# Changing an antibody Fv against a Streptomyces ANTAR domain-containing protein

The target is an ANTAR domain-containing protein from Streptomyces.

Target sequence: MRAGEVAWGDDLLDPAVVELRAEIARLRRGLSDRAVIDQALGMMMALVPCPHEQAGDLLMDVARRCGLSRREVAVALVATSEGSPFPEHLDHALRGALRRLHKAEGKS

Starting heavy chain (HC) and light chain (LC), each numbered sequentially: VH: EVKLVESGGGLVQPGGSLTLSCATSGFTFSKYDMYWVRQTPEKRLEWVAYIDDDGDVKYYSDAVKGRFTISRDNAKNTLFLQMSRLKSEDTAVYYCARDQHDRMAYWGQGTSVTVSS VL: DVVMTQTPLSLPVSLGDQASISCRSSQSVEELGGWTMLHWYLQKPGQSPKLLIYKVSNRASGVPDRFSGSGSGTDFTLKISRVEAEDLGVYFCSQNLLYEGVTFGGGTKLEIK

In silico complex, binder last:
């Protein structure tokens, strides 16, 4: 694969090559962010358990409540599968999100 | 300094109504879930009600469900318990408590409610 | 409804003794891969309850290290390695399962022989 490799010589200075490399970097970051978010969604789908849409709602609720991105919450959640502790403020936020979801399903 | 001060207790007849207040200071009230817990004359602790930080989610013990209403005024840093159709079994010292990550880390001094003919 | 059973109801001790208090729940208080919201409170004479131990084994701020908590599933224990006069009072365990509200144990009075 030559995409993402350092270009030789004059290609590094070409404005069109610089723009393409920037776009590749943006796309790679987007794929990486999606991957960890999908892993976190899969974990919530299995552990709660819940459907995919509800896992997304939980992740967004926690992120909004904590002032974090969905990616930041997802990284913390996925890290627990490798033995890292889940930060206590995220634990509390997730318990709150589950209670709000439970109320929405069972009360109206 | 976290401070919780309950008020509004007193003597009331069975079937009566009473509203308890909990004035709070020393913390950002709107960030914390809150509880009411009562202590019976036999010294047993009984959880009464829970309310989340924005008042969206409320839970009640079975003993008070349908008769008591927990509420909060975040602008006035005050928690409330509206009690109706009071029974002798509701006689207790009522505490408000502030949540800290699903545990009751701070308690008030309590207010006494006596339901008697 | 979750029932929390404490034993003993009364625990007479001499100062300096080790004390042990048991709390048993009617169902597991472990949730969702590691949530164990099992807490201990101490109510000293004439005072409101105070948080002592949270999430089984974590000491609240200012609680001396002679207090320790342990257990899992349905069976939990609070130990005091050497009882001091300031430890006297009533100890309550509690649970906070996600959707069940809160339940307290019946209390254990720690008192001088």
């Amino acid at each position: 694969m030559r995409a993402g490799e350092v270009a030789w010589g004059d290609d590094l200075l070409d404005p069109a090559v610089v723009e393409l490399r920037a776009e590749i970097a943006r796309l790679r970051r987007g794929l990486s962010d999606r991957a960890v978010i999908d892993q976190a969604l899969g974990m919530m789908m299995a552990l709660v358990p819940c459907p995919h849409e509800q896992a997304g709602d939980l992740l967004m609720d926690v992120a909004r409540r904590c002032g974090l991105s969905r990616r930041e919450v997802a990284v913390a959640l996925v890290a627990t599968s490798e033995g890292s502790p889940f930060p206590e403020h995220l634990d509390h936020a997730l318990r709150g999100a589950l209670r709000r979801l439970h109320k929405a399903e069972g009360k109206s | 300094e976290v401070k919780l001060v309950e008020s509004g207790g007193g003597l009331v007849q069975p079937g009566g109504s009473l509203t308890l207040s909990c004035a709070t200071s020393g913390f950002t009230f709107s960030k914390y879930d809150m509880y009411w817990v009562r202590q019976t004359p036999e010294k047993r602790l009984e959880w009464v009600a829970y309310i989340d930080d924005d008042g969206d989610v409320k839970y009640y013990s079975d003993a008070v469900k349908g008769r008591f209403t927990i509420s909060r005024d975040n602008a006035k840093n005050t928690l409330f318990l509206q009690m109706s159709r009071l029974k002798s079994e509701d006689t207790a010292v009522y505490y408000c408590a502030r949540d800290q990550h699903d545990r009751m880390a701070y308690w008030g001094q309590g207010t006494s409610v006596t339901v008697s003919s | 409804d979750v029932v929390m059973t404490q034993t003993p109801l009364s625990l007479p001790v001499s100062l300096g003794d080790q004390a042990s208090i048991s709390c048993r729940s009617s169902q597991s208080v472990e949730e969702l891969g590691g949530w164990t919201m099992l807490h201990w409170y101490l109510q000293k004479p004439g005072q409101s309850p105070k948080l002592l131990i949270y999430k089984v084994s974590n000491r609240a701020s200012g609680v001396p290290d002679r207090f320790s908590g342990s257990g899992s599933g349905t069976d939990f224990t609070l130990k005091i390695s050497r009882v001091e006069a300031e430890d006297l009072g009533v100890y309550f365990c509690s649970q906070n399962l996600l959707y069940e509200g809160v339940t307290f144990g019946g209390g254990t009075k720690l008192e001088i022989k």

All structures and changes in binding described here are computed predictions, and none is a measurement.

## HC D56F

What happens when HC Asp56, in CDR-H2, becomes phenylalanine?

The variant is more likely to bind, by the model. Aspartate makes a salt bridge and a backbone hydrogen bond with target Lys103, whereas phenylalanine lies against target Arg100 and Lys103. Both have long hydrocarbon stems beneath their charges, and covering these may be worth more than the ion pair. HC D56F enters the baseline.

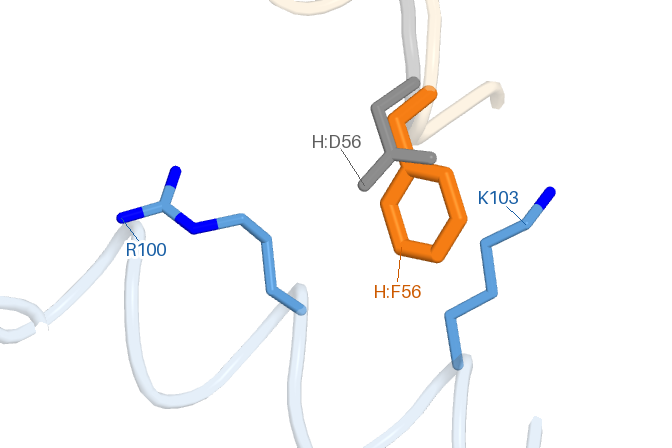
HC D56F beside target Arg100 and Lys103, with the old side chain gray, the new one orange and target residues blue. The close-ups each come from a single predicted structure, whose polar contacts are dashed; the text counts only contacts that most of the models share.

## HC Y50F / LC Y99A

How does the design fare with phenylalanine for HC Tyr50 in CDR-H2 and alanine for LC Tyr99 in CDR-L3?

The model finds it far less likely to bind, so both changes are dropped. HC Phe50 rests against target Arg99, which the tyrosine only grazes. LC Ala99 gives up a hydrogen bond to the target Leu98 backbone and packing against target Leu98, Arg99 and His102. Removing that ring is a plausible cause, though the two changes are not separated.

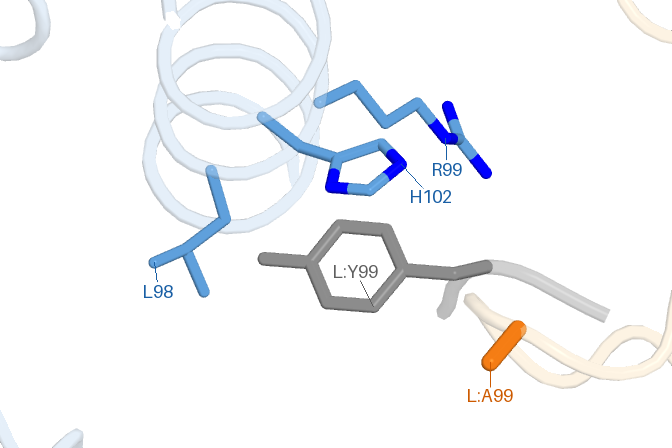
LC Y99A with target Leu98, Arg99 and His102.

## LC G33L

What follows from replacing LC Gly33, in CDR-L1, with leucine?

Binding becomes more likely, by the model. Glycine has no lasting contact with the target, while leucine reaches target Leu77 and Phe86. Covering this hydrophobic patch appears to outweigh the contact that neighboring LC Leu32 loses with target Val48. The baseline now carries HC D56F and LC G33L.

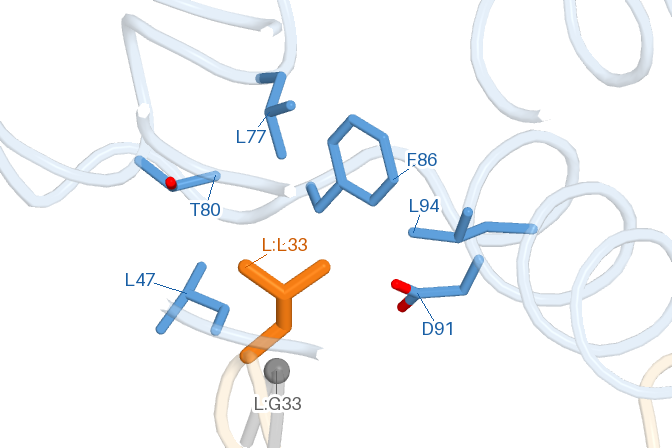
LC G33L among target Leu47, Leu77, Thr80, Phe86, Asp91 and Leu94.

## LC Y99E

What does glutamate do in place of LC Tyr99?

The variant is about as likely to bind as the baseline, by the model. Glutamate forms a salt bridge with target Arg99 but loses the tyrosine's contacts with target Leu98 and His102. Salt bridges also disappear between HC Asp102 and target Arg99, and between LC Glu31 and target Arg95. Gains and losses seem to cancel, and the baseline keeps tyrosine.

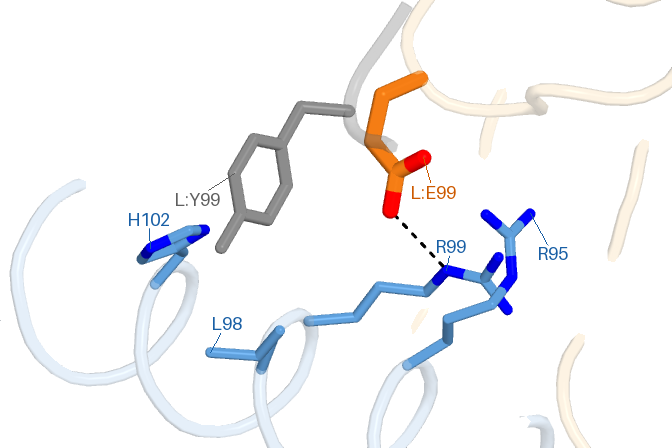
LC Y99E with target Arg95, Leu98, Arg99 and His102.

## LC K55H

How does histidine compare with LC Lys55 in CDR-L2?

By the model, it leaves the design less likely to bind. Histidine touches and hydrogen-bonds to target Glu88, but it is mostly neutral and does not reproduce lysine's salt bridge there. LC Glu31 also loses its salt bridge with target Arg95. The result suggests that target Glu88 is better served by a full positive charge, and lysine stays.

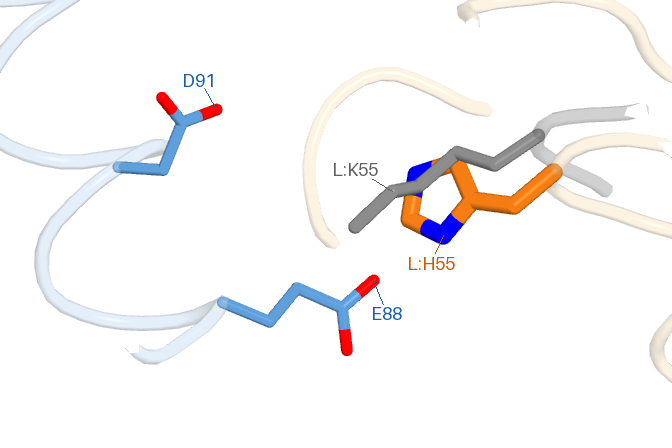
LC K55H near target Glu88 and Asp91.

## LC Y99H

What if LC Tyr99 becomes histidine, another aromatic residue?

This variant is less likely to bind, by the model, and is set aside. The smaller ring still meets target Arg99 and His102, but neither packs against target Leu98 nor bonds to its backbone. LC Asn96 also loses a hydrogen bond to target Arg99. Histidine seems to lack tyrosine's reach without offering glutamate's compensating salt bridge.

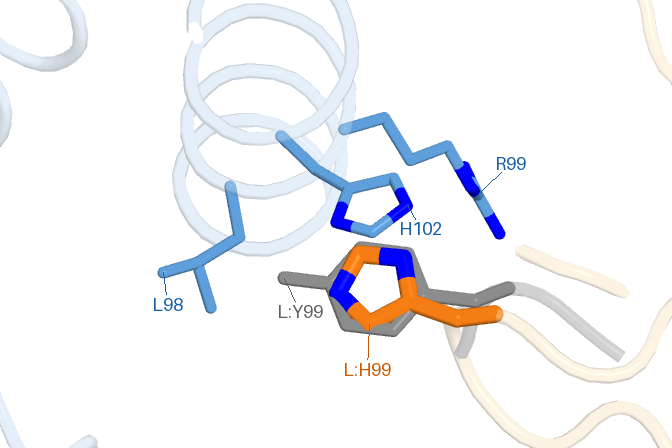
LC Y99H with target Leu98, Arg99 and His102.

## HC D102E / LC W35R

What comes of lengthening HC Asp102 in CDR-H3 to glutamate while LC Trp35 in CDR-L1 becomes arginine?

The pair is far less likely to bind, by the model, and is not kept. In the baseline, HC Asp102 pairs with target Arg95 and Arg99 and hydrogen-bonds to target His92. LC Trp35 bonds to target Asp91 and lies across target Leu94, Arg95 and Leu98. The variant cannot be placed reliably on the target, so its contacts offer no explanation. Putting a positive charge beside target Arg95 may contribute, as may the longer acid.

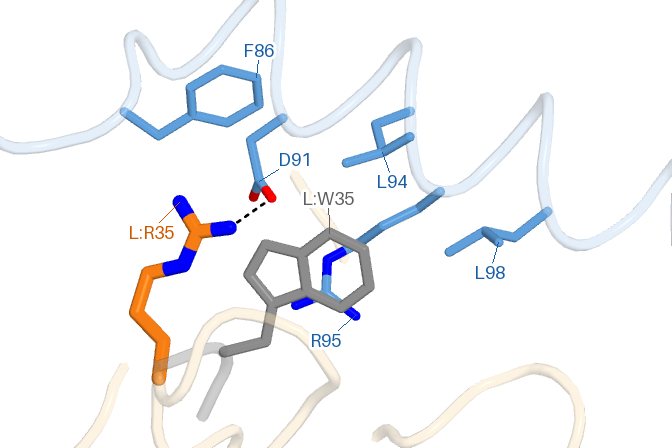
LC W35R with target Phe86, Asp91, Leu94, Arg95 and Leu98.

## HC D53W / LC Y99K

What is the effect of tryptophan for HC Asp53, in CDR-H2, together with lysine for LC Tyr99?

The model makes binding less likely, and the baseline stands. HC Trp53 trades a salt bridge with target Arg65 for packing against it. LC Lys99 retains only target His102 among the tyrosine's partners and brings a positive charge to an already basic surface. LC Trp35 loses contacts too. Either change could be responsible.

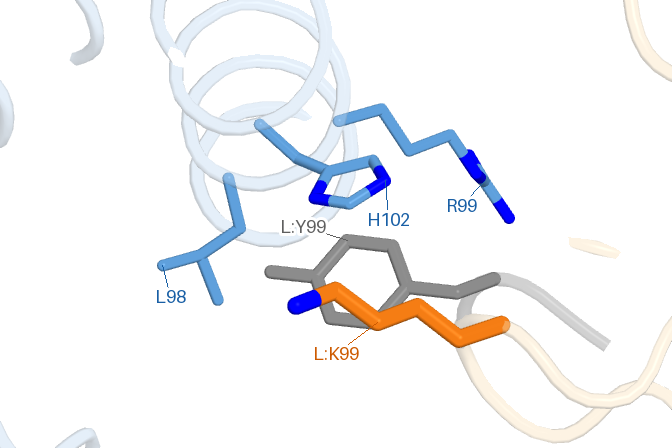
LC Y99K with target Leu98, Arg99 and His102.

## LC L98E

How does the design respond when LC Leu98, in CDR-L3, becomes glutamate?

It is far less likely to bind, by the model. The binder's leucine sits against target Arg95, Leu98 and Arg99, and glutamate exchanges that packing for a salt bridge with target Arg95. LC Trp35 also loses its hydrogen bond to target Asp91 and its packing against target Leu94 and Arg95. A matching charge apparently cannot replace the nonpolar fit here, so leucine remains.

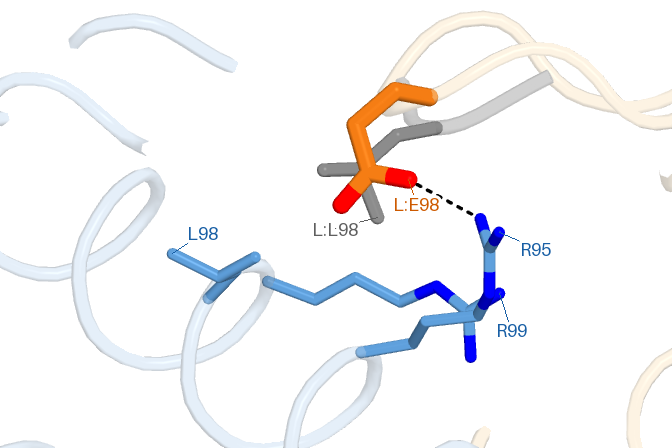
LC L98E beside target Arg95, Leu98 and Arg99.

## HC D102G / LC E31R

What results when HC Asp102 becomes glycine and LC Glu31, in CDR-L1, becomes arginine?

By the model, binding is far less likely, and neither change is carried forward. Both acids form salt bridges with target Arg95 in the baseline, and HC Asp102 also pairs with target Arg99. The variant has no trustworthy predicted arrangement from which to read contacts. Removing both acids and adding a positive charge probably spoils the match to these arginines.

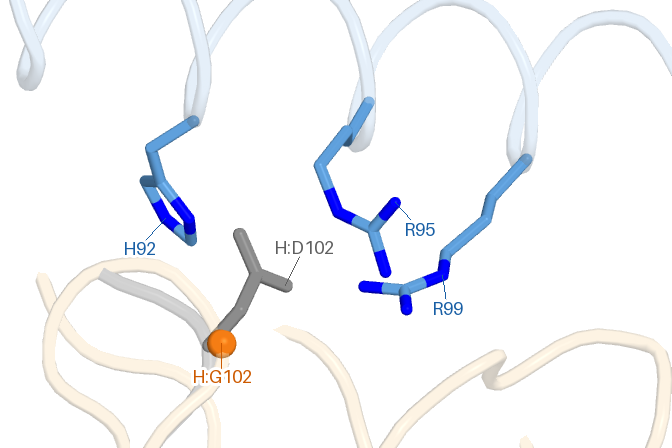
HC D102G, with the variant laid onto the baseline's pose, near target His92, Arg95 and Arg99.

## HC F56I

How does isoleucine perform in place of HC Phe56?

The design becomes less likely to bind, by the model. Phenylalanine covers target Arg100 and Lys103, while isoleucine only brushes the lysine. Hydrophobicity alone therefore seems insufficient, since a short, branched side chain lacks the ring's reach and flat face. The baseline retains phenylalanine.

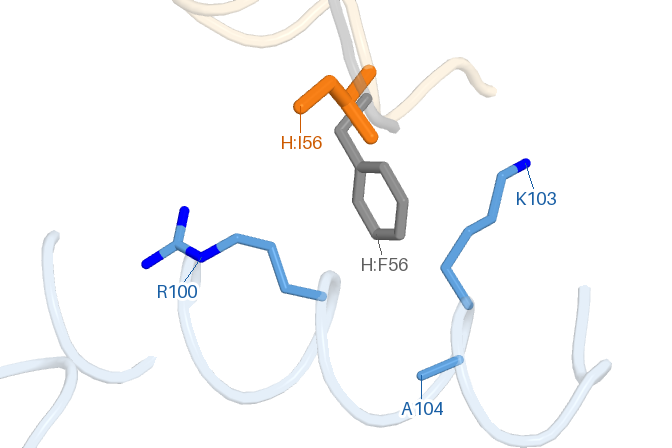
HC F56I with target Arg100, Lys103 and Ala104.

## LC W35H/N96H

What happens with histidines at both LC Trp35 in CDR-L1 and LC Asn96 in CDR-L3?

The model rates this variant far less likely to bind, and it is discarded. LC His35 only skims target Phe86 and Asp91, where tryptophan covers a stretch of helix. LC His96 makes no stable contact, losing asparagine's hydrogen bonds with target Arg95 and Arg99. LC Met37 and LC Leu98 also come away from target Arg95. This broad loss of contact probably explains the result, but each change's share is unknown.

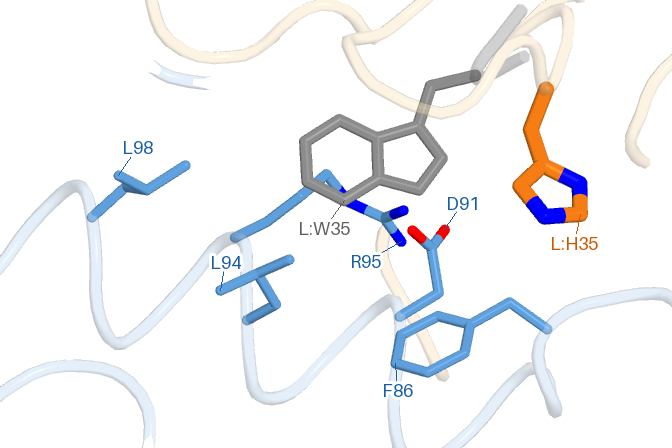
LC W35H with target Phe86, Asp91, Leu94, Arg95 and Leu98.

## LC L98F

What if LC Leu98 stays hydrophobic but becomes phenylalanine?

The variant is far less likely to bind, by the model, so leucine is kept. The ring holds on to target Arg99 but loses target Arg95 and Leu98. Nearby, LC Asn96 loses its hydrogen bond to target Arg99, and LC Tyr99 its packing there. Together with LC L98E, this suggests that the site needs leucine's shape as well as its nonpolar character.

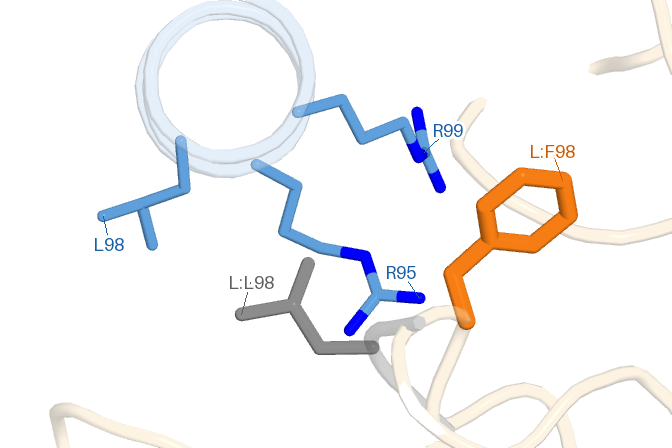
LC L98F beside target Arg95, Leu98 and Arg99.

## LC M37I/N96E

How do isoleucine for LC Met37, in CDR-L1, and glutamate for LC Asn96 work out together?

They make the design more likely to bind, by the model, and both join the baseline. LC Ile37 rests against target Arg95 as methionine does. LC Glu96 replaces hydrogen bonds to target Arg95 and Arg99 with a salt bridge to the latter. HC Tyr50 gains packing against that arginine, while HC Asp102 loses its salt bridge to it and sits close to the like-charged target Asp91. The new ion pair may drive the gain, but neither change is tested alone.

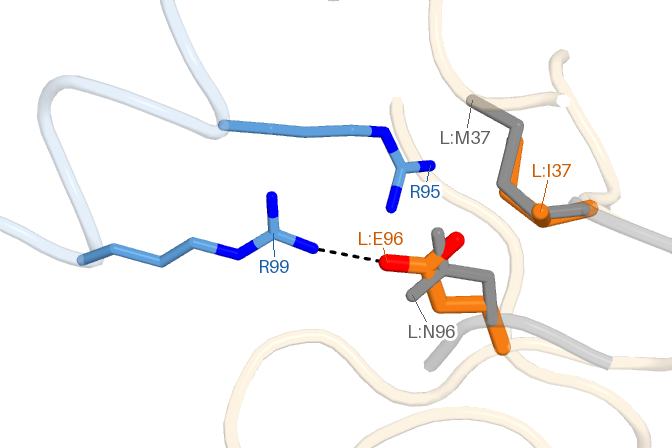
LC M37I/N96E with target Arg95 and Arg99.

## HC H101F

What does replacing HC His101, in CDR-H3, with phenylalanine do?

The likelihood of binding is about unchanged, by the model. Both rings lie against target Glu88, His89 and His92. Histidine's earlier hydrogen bond to target Glu88 is already absent from this baseline, so the position seems mainly to supply packing, which either ring can do. Histidine stays.

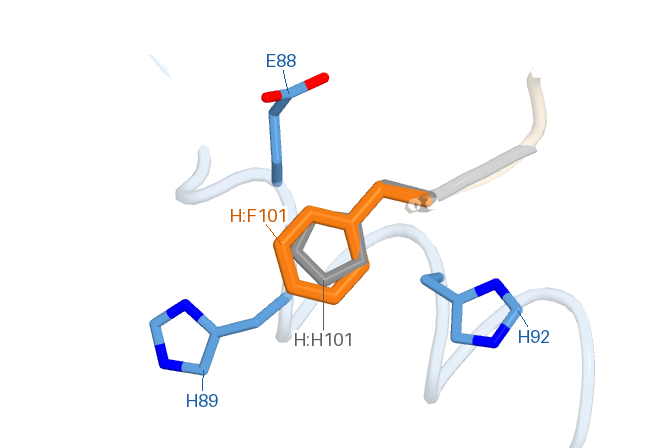
HC H101F with target Glu88, His89 and His92.

## HC D56F with LC G33L/M37I/N96E

This is the best design overall, and by the model it is far more likely to bind than the starting one.

Final sequence: VH: EVKLVESGGGLVQPGGSLTLSCATSGFTFSKYDMYWVRQTPEKRLEWVAYIDDDGFVKYYSDAVKGRFTISRDNAKNTLFLQMSRLKSEDTAVYYCARDQHDRMAYWGQGTSVTVSS VL: DVVMTQTPLSLPVSLGDQASISCRSSQSVEELLGWTILHWYLQKPGQSPKLLIYKVSNRASGVPDRFSGSGSGTDFTLKISRVEAEDLGVYFCSQELLYEGVTFGGGTKLEIK

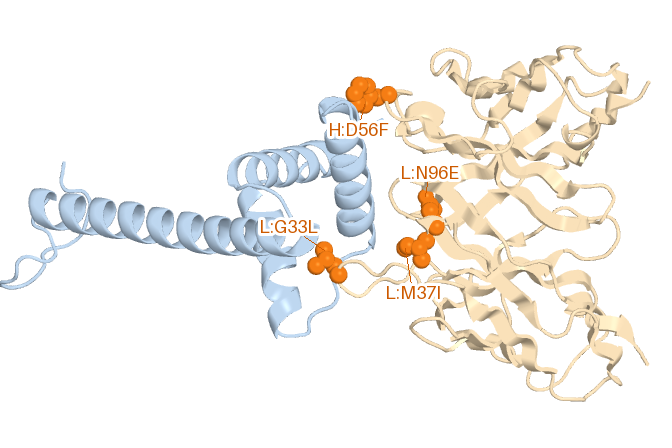
The whole final complex, with the target pale blue, the binder pale orange and the side chains of HC D56F and LC G33L/M37I/N96E as orange spheres.

## What the predictions favor against this target

The modelled interface centers on the helical target residues Arg95 and Arg99, and the predictions favor meeting their charges with acids and their stems with nonpolar groups. In the final design, HC Asp102 and LC Glu30 pair with target Arg95, and LC Glu96 pairs with target Arg99. LC Ile37, LC Leu98, LC Tyr99, HC Tyr50, HC Val57 and HC Tyr59 pack around them. Leucine is strongly preferred among the residues tried at LC 98, while at LC 99 only glutamate matches tyrosine.

Around this center, the predictions favor an aromatic ring at HC 56 over target Arg100 and Lys103, and leucine at LC 33 against target Leu47, Leu77 and Phe86. LC Lys55 and HC Arg103 supply positive charge for target Glu88, and HC Asp53 and HC Asp54 supply negative charge for target Arg65. LC Trp35 ends up against target Glu88 and Asp91, bonded to the backbone of target Phe86. HC 101 accepts histidine or phenylalanine.

The predictions argue against glutamate or phenylalanine at LC 98, histidine at LC 55 or LC 99, and isoleucine at HC 56. Replacing LC Trp35 or HC Asp102, or putting alanine or lysine at LC 99, also looks risky, although that evidence comes only from paired changes. A new salt bridge should always be weighed against the packing it displaces.